The target was an SCP2 domain-containing protein from Actinomycetes.

Target sequence: MTERFEAGSEQWMSALREVVEETLKGVDVTGVQVAFYEEYLNPPAHLLAHGETTLTWHVEIGEKAVAIGPGRVADPTFWIEADYEGVLRLVRALSTDPALPEIVRDLETKGRLRSFGDRSKLPPRIAAALVTMHDEIAKRTK

Starting nanobody, numbered sequentially along the chain: DVQLVESGGGLVQPGGSLRLSCAASESTGYAAFAAWYRQGPGEQRELVAVIIPYIGPNYADSVKGRFTISRDNAKNMVYLLMSNLRPEDTAVYYCNRNNKGPWGQGTQVTVSS

Predicted starting complex, target first:
């Protein structure tokens, strides 16, 4: 039974780090240079670090190292901006949920989710790993 | 327990096109994630295309610009439209929804003059 955490809490961020590291152990990262961030707007105040106005985290994937941390990353492959409350339904949804395409469409139509960058640059094995990461963190999200 | 049935393969000339289909037989499960793999003679299975909500489709460099993955949620179908086929695209093609078994029988694509 997997414990669940509030999205963006320190415990949730620790779970995210574990998920990213564990998922990538089984992935061939030869020649990979991918970086992305997600920025959540209007989060509850208790989730904000001192002086911050958004809840932002990034992942960098390269041949030698993987980095996960707070804040944006420079020159990202892609990034996502989303309203915190609006995006929770997406964060909680498994990739097997038949409602997922409609959740994404609804958020985008309402301007609560915007995607940027060029995801076509992702190798398919990295794109598939991101789905695994999504599902594993969804299982750990309140 | 989703059973996947691939179809649409065949013999085609270089430069030709085929559309592969993947159906979930007698299953209630539909994954927003879907992928096509291929395995050529003496080769390891290769991930050639994935489709993921809000990220969009991703393709191996070898097929980028020639293959298009798509899905029809109402029919619970996933497709791979292959254009401008080359002999090196010859392989058995498999679809998968969760990057785990079981794998279907696959569908053979042969590109030969």
């Amino acid at each position: 039974m997997t414990e669940r955490f509030e999205a963006g809490s320190e415990q949730w961020m620790s779970a995210l780090r574990e998920v990213v590291e564990e998922t990538l152990k089984g992935v061939d990262v030869t020649g990979v240079q991918v970086a992305f961030y997600e920025e959540y707007l209007n989060p509850p105040a208790h989730l904000l670090a001192h002086g911050e106005t958004t809840l932002t985290w990034h992942v960098e994937i390269g041949e030698k190292a993987v980095a996960i941390g707070p804040g944006r990353v420079a020159d990202p492959t892609f990034w996502i901006e989303a309203d915190y409350e609006g995006v929770l339904r997406l964060v909680r949804a498994l990739s097997t949920d038949p409602a997922l395409p409609e959740i994404v469409r609804d958020l985008e139509t309402k301007g609560r989710l915007r995607s940027f960058g060029d995801r076509s640059k992702l190798p398919p094995r990295i794109a598939a790993a991101l789905v695994t990461m999504h599902d594993e963190i969804a299982k750990r999200t309140k | 327990d989703v059973q996947l049935v691939e179809s649409g393969g065949g013999l085609v000339q270089p430069g030709g096109s085929l559309r592969l289909s993947c159906a979930a037989s007698e299953s209630t499960g539909y994954a927003a994630f879907a992928a096509w793999y291929r395995q050529g003679p003496g080769e390891q299975r290769e991930l050639v295309a994935v489709i993921i909500p809000y990220i969009g489709p991703n393709y191996a460099d070898s097929v980028k610009g020639r293959f298009t993955i798509s899905r029809d949620n109402a029919k619970n179908m996933v497709y791979l439209l292959m254009s401008n086929l080359r002999p090196e695209d010859t392989a058995v093609y498999y679809c998968n929804r969760n990057n785990k078994g079981p794998w279907g029988q696959g569908t053979q694509v042969t590109v030969s003059s």

All structures and binding effects described here were computed, and would need to be checked by experiment.

The first mutant carried Phe33→His/Ile52→Leu/Pro53→Leu. The binder's Phe33 had rested on target Ala128 and Val131, Ile52 on target Ala127 and Val131, and Pro53 had grazed target Val104. It was predicted to bind far more weakly, so the starting nanobody remained the parent sequence. No reliable binding pose emerged. Polar histidine may have suited the hydrophobic helix poorly, but no swap could be singled out.

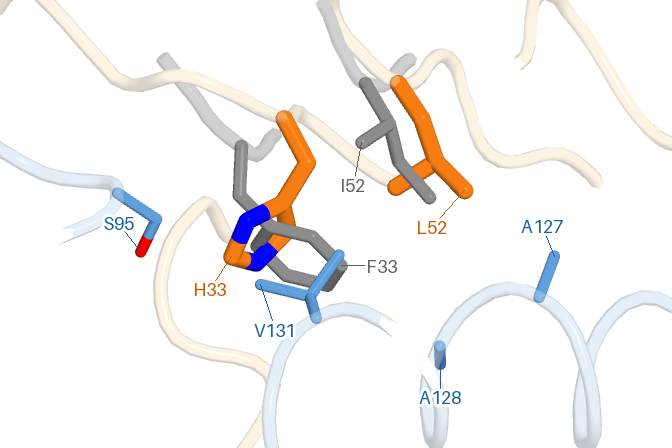
Ile52→Leu and Phe33→His, with old side chains gray, new ones orange, and target Ser95, Ala127, Ala128 and Val131 blue. The close-ups each come from a single predicted structure, whose polar contacts are dashed; the discussion ignores those that don't recur across predictions.

Gly56→Leu replaced a CDR2 glycine that had only brushed target Arg119. Predicted binding was much weaker, and the complex could not be modelled with confidence. The loop probably needed glycine's backbone freedom or lacked room for leucine.

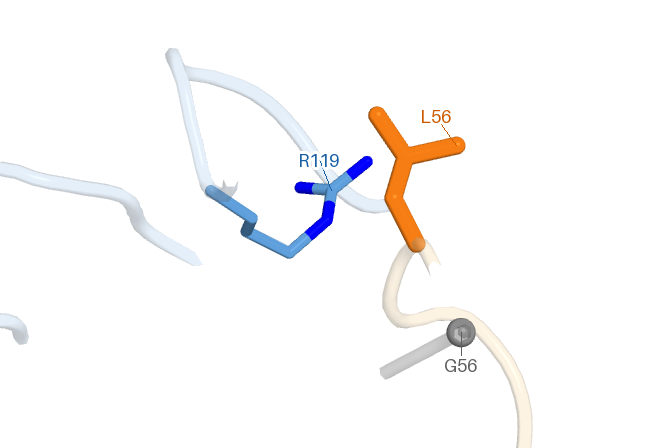
Gly56→Leu beside target Arg119.

Ile52→Asp put an acid where isoleucine had met target Ala127 and Val131. This mutant was predicted to bind more tightly and became the parent sequence. Asp52 kept only the Val131 contact, and the nanobody shifted: its Phe33 left target Ala128 and reached Leu100 and His134, while its Ala32 lost a backbone hydrogen bond to target Ser95. No salt bridge appeared at Asp52, so the benefit may have come from the repositioning.

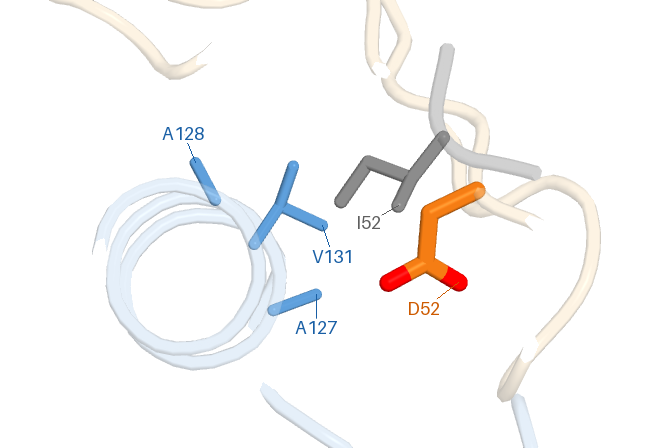
Ile52→Asp with target Ala127, Ala128 and Val131.

Next came Phe33→Trp/Tyr59→Leu. Phe33 had lain against target Leu90, Leu100, Val131 and His134, whereas Tyr59 had skimmed target Pro124. Predicted binding was essentially unchanged, and neither swap was kept. Tryptophan met the same partners and leucine stayed peripheral, suggesting that the larger ring fitted but added little.

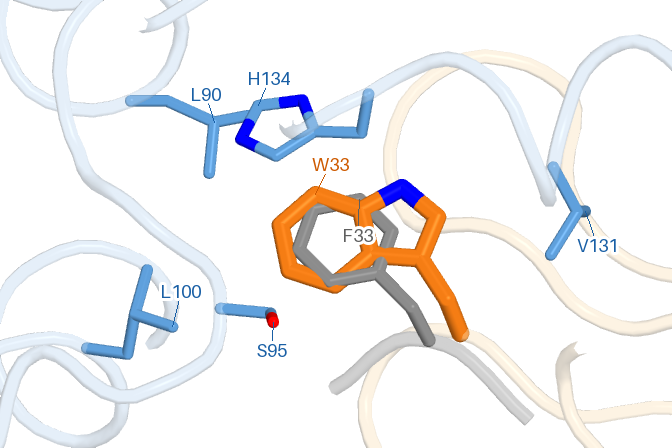
Phe33→Trp among target Leu90, Leu100, Val131 and His134.

Tyr54→Pro removed a CDR2 ring that had nestled among target Leu90, Val91, Leu113 and His134. The mutant was predicted to bind more weakly and was dropped. Proline reached only Leu90, so it probably underfilled this largely hydrophobic site and may also have strained the loop.

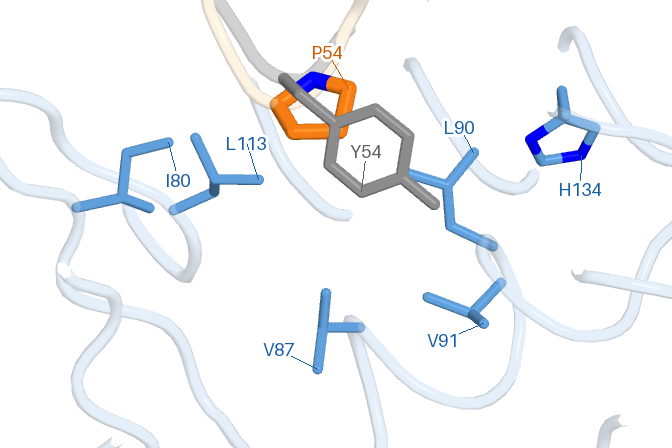
Tyr54→Pro with target Leu90, Val91, Leu113 and His134.

Tyr54→Ser/Lys100→Tyr replaced the same ring, along with a CDR3 lysine that had formed a salt bridge to target Glu136. The prediction was for far weaker binding, and the parent sequence stood. Without a dependable pose, new contacts could not be read. Losing hydrophobic bulk and losing the charge pair were both plausible causes.

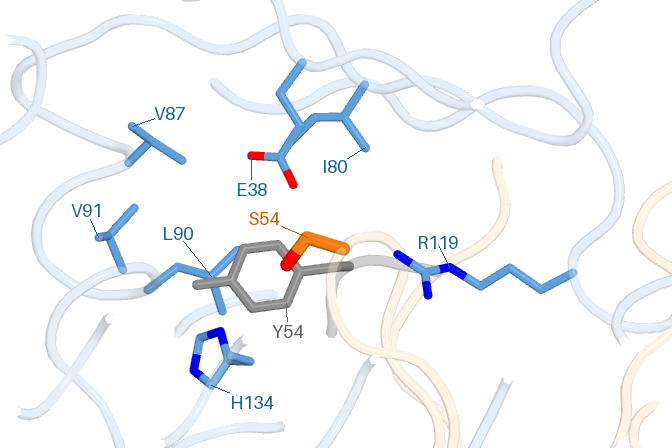
Tyr54→Ser with target Leu90, Val91, Arg119 and His134.

Tyr54→Leu/Ile55→Leu changed that tyrosine and its neighbour, which had contacted target Phe78, Arg119 and Ala127. Predicted to bind more tightly, this mutant became the parent sequence. Leu54 touched target Leu90 and took over from position 55 a backbone hydrogen bond to target Arg119. Leu55 reached target Phe36, Phe78, Leu122 and Leu130. Leucine branches farther from the backbone than isoleucine, which may have helped it enter this nonpolar cluster, though the two swaps were not separated.

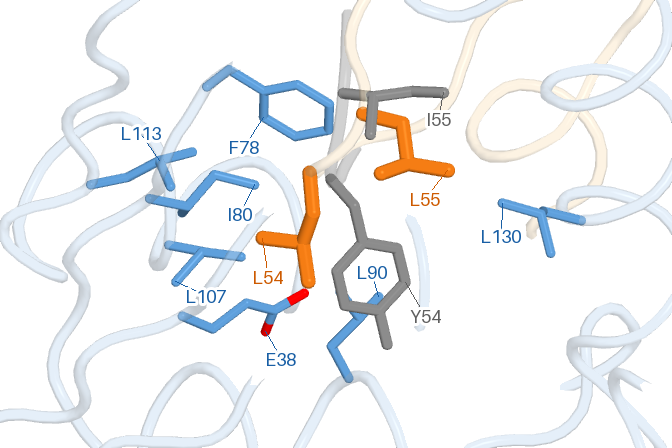
Tyr54→Leu/Ile55→Leu among target Phe78, Ile80, Leu90 and Leu130.

In Asn58→Thr/Arg97→Ser, the asparagine had hydrogen-bonded to the target backbone at Arg119 and Leu122 and touched Ala127, while the arginine had bonded to target Ser95. The mutant was predicted to bind about as tightly as the parent sequence and was not kept. Those bonds vanished, but Thr58 lay against target Pro124 and Ala127, and binder Phe33 gained target Ser95 and Val131. The added packing may have offset the loss.

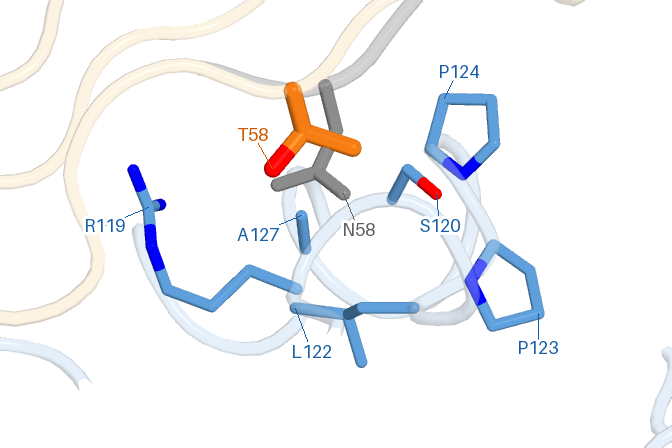
Asn58→Thr near target Arg119, Leu122, Pro124 and Ala127.

Tyr30→Phe/Ala31→Ser/Ala32→Ser altered CDR1, where Tyr30 had touched target Thr96, Ala31 had lacked a stable partner, and Ala32 had met target Leu100. Binding was predicted to weaken, and the swaps were discarded. Ser31 stayed free, and Phe30 and Ser32 made only glancing contacts, suggesting that the loop had loosened its hold.

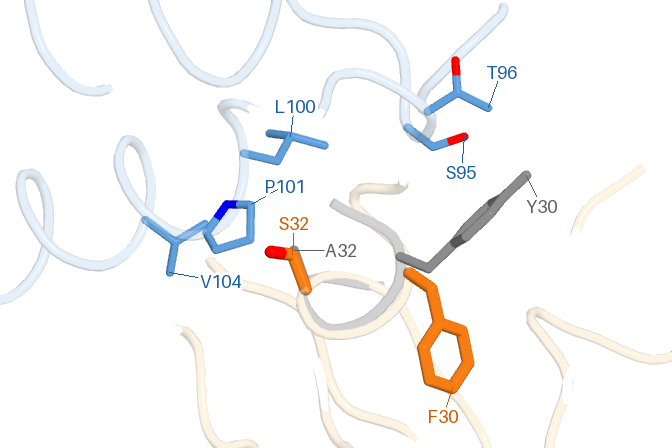
Ala32→Ser and Tyr30→Phe with target Ser95, Thr96, Leu100 and Pro101.

Ala31→Ser/Ala32→Ser/Pro57→Lys replaced the same alanines, plus a CDR2 proline that had just reached target Arg119. This combination was predicted to bind more tightly and became the parent sequence. In a shifted pose, Ser32 hydrogen-bonded to the backbone of target Ser95 through both its backbone and its hydroxyl, and leaned on target Pro101. Binder Tyr30 gained target Asp97 and Pro98, while Ser31 and Lys57 hardly engaged. Since the previous mutant had the same serines, any benefit from them apparently depended on keeping Tyr30, changing Pro57, or both.

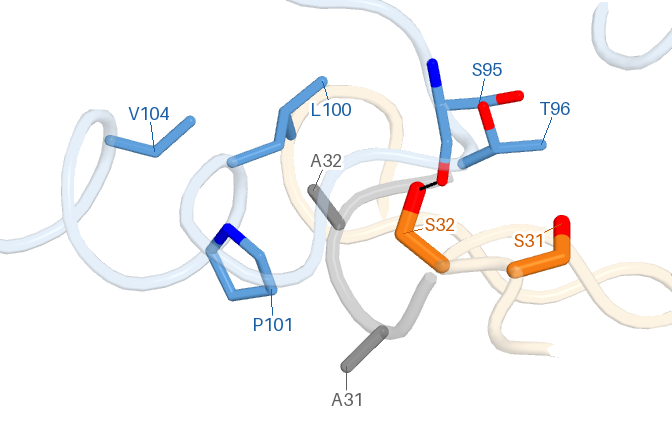
Ala32→Ser and Ala31→Ser with target Ser95, Thr96, Leu100 and Pro101.

Ser31→Ile/Ser32→Pro/Leu55→Thr followed. Ser31 had grazed target Ser95 and Thr96, Ser32 had bonded to Ser95, and Leu55 now sat on target Ala127 and Leu130. Weaker binding was predicted, leaving the parent sequence in place. The pose moved, with Ile31 free, Pro32 on target Leu100 and Val104, and Thr55 on target Leu122. Proline has neither a backbone NH nor a hydroxyl, and threonine offers less nonpolar surface than leucine, so either could have contributed.

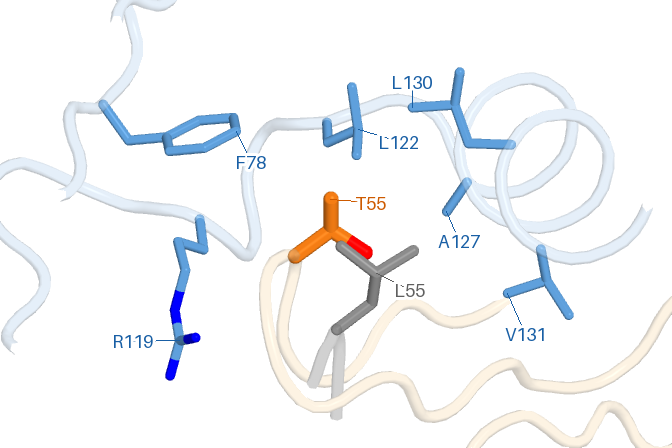
Leu55→Thr with target Phe78, Leu122, Ala127 and Leu130.

Ser32→Glu/Leu55→Val/Asn99→Met revisited two of those positions and changed a CDR3 asparagine in faint contact with target Thr132. The mutant was predicted to bind much more weakly and was set aside. Glu32 kept the backbone bond to target Ser95 but lacked the hydroxyl's bond. Val55 met target Ala127, Leu130 and Val131, and Met99 also touched Val131. Binder Tyr30 lost target Thr96 and Asp97, hinting at a disturbed CDR1, but the contacts did not fully explain so large a drop.

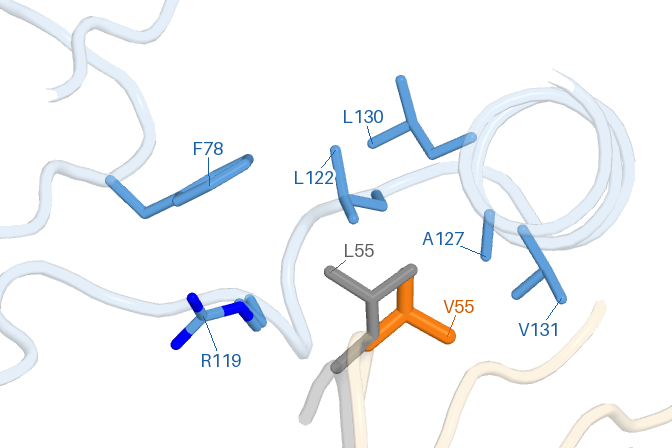
Leu55→Val with target Ala127, Leu130 and Val131.

Leu54→Ile/Tyr59→Phe exchanged a leucine lying against target Ile80 and Leu90 and a tyrosine at the edge of target Pro124. Predicted binding weakened, so neither swap was carried forward. Ile54 kept Leu90 and the backbone bond to target Arg119 but lost Ile80, and Phe59 stayed marginal. The nanobody shifted, breaking the bond between the backbones of its Ser32 and target Ser95. Isoleucine's different branching seemed the likelier cause.

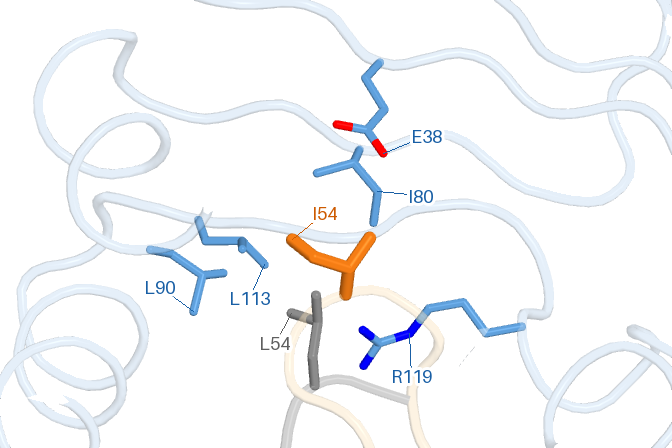
Leu54→Ile with target Ile80, Leu90, Leu113 and Arg119.

Phe33→Tyr added a hydroxyl to the ring resting on target Ala128 and Val131. It made no appreciable difference to predicted binding, and phenylalanine stayed. Tyrosine had the same partners, so the ring was probably what mattered.

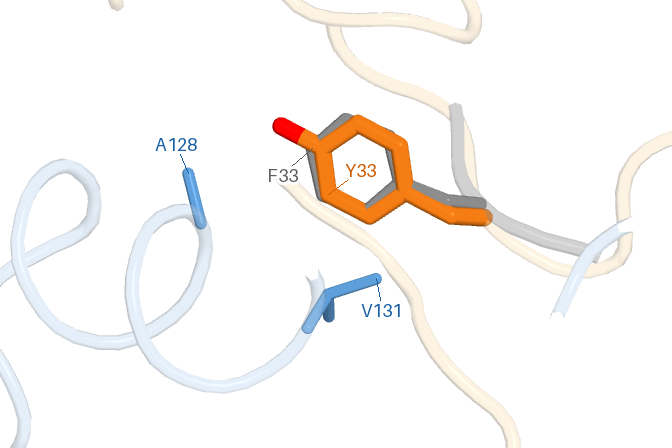
Phe33→Tyr beside target Ala128 and Val131.

In Tyr30→Val/Asn58→Ser, the tyrosine had covered target Thr96, Asp97, Pro98 and Pro101, and the asparagine had bonded to the target backbone at Arg119 and Leu122. This mutant was predicted to bind more weakly and was not kept. In an altered pose, Val30 made only a backbone bond to target Ser95, which binder Ser32 released. Ser58 kept the Leu122 bond and touched target Pro124. Because threonine had been tolerated at 58, the missing ring was the more probable cause.

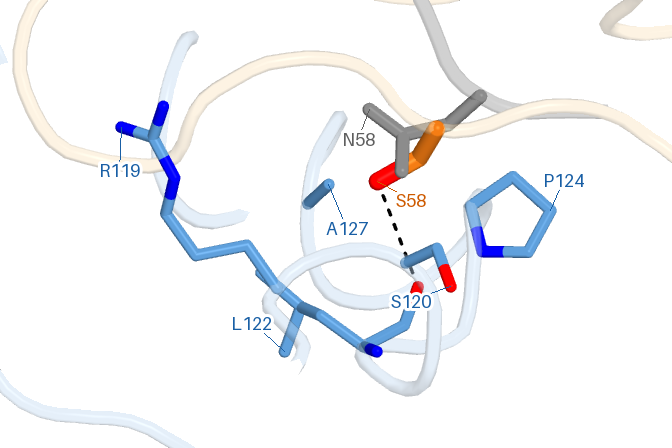
Asn58→Ser near target Arg119, Leu122, Pro124 and Ala127.

The best design overall carried Ala31→Ser/Ala32→Ser/Ile52→Asp/Tyr54→Leu/Ile55→Leu/Pro57→Lys. It was predicted to bind far more tightly than the starting nanobody, with a confidently modelled interface.

Final sequence: DVQLVESGGGLVQPGGSLRLSCAASESTGYSSFAAWYRQGPGEQRELVAVIDPLLGKNYADSVKGRFTISRDNAKNMVYLLMSNLRPEDTAVYYCNRNNKGPWGQGTQVTVSS

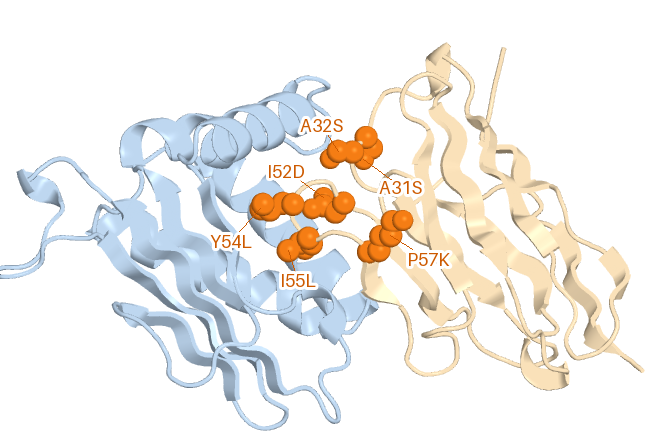
The final complex, with the target pale blue, the binder pale orange and side chains that differ from the start as orange spheres.

The predictions favored a binder that held the target's Ser95–Pro101 stretch with CDR1 and its nonpolar helix and strand surfaces with CDR2. In CDR1, that meant tyrosine at 30, a small hydrogen-bonding serine at 32, and a hydrophobic aromatic ring at 33, where Phe, Tyr and Trp fared alike. In CDR2, it meant aspartate at 52, the only gain isolated to one swap, leucines at 54 and 55, and glycine at 56. Binder Asn58 bonded to the target backbone but appeared replaceable by threonine, while framework Leu47 and Val50 covered target Pro124.

The clearest things to avoid were proline at 54 and leucine at 56. Mutants that replaced Tyr30, or placed Pro or Glu at 32, His at 33, Ser or Ile at 54, or Thr or Val at 55, were also predicted to bind more weakly, although each of those swaps came with others.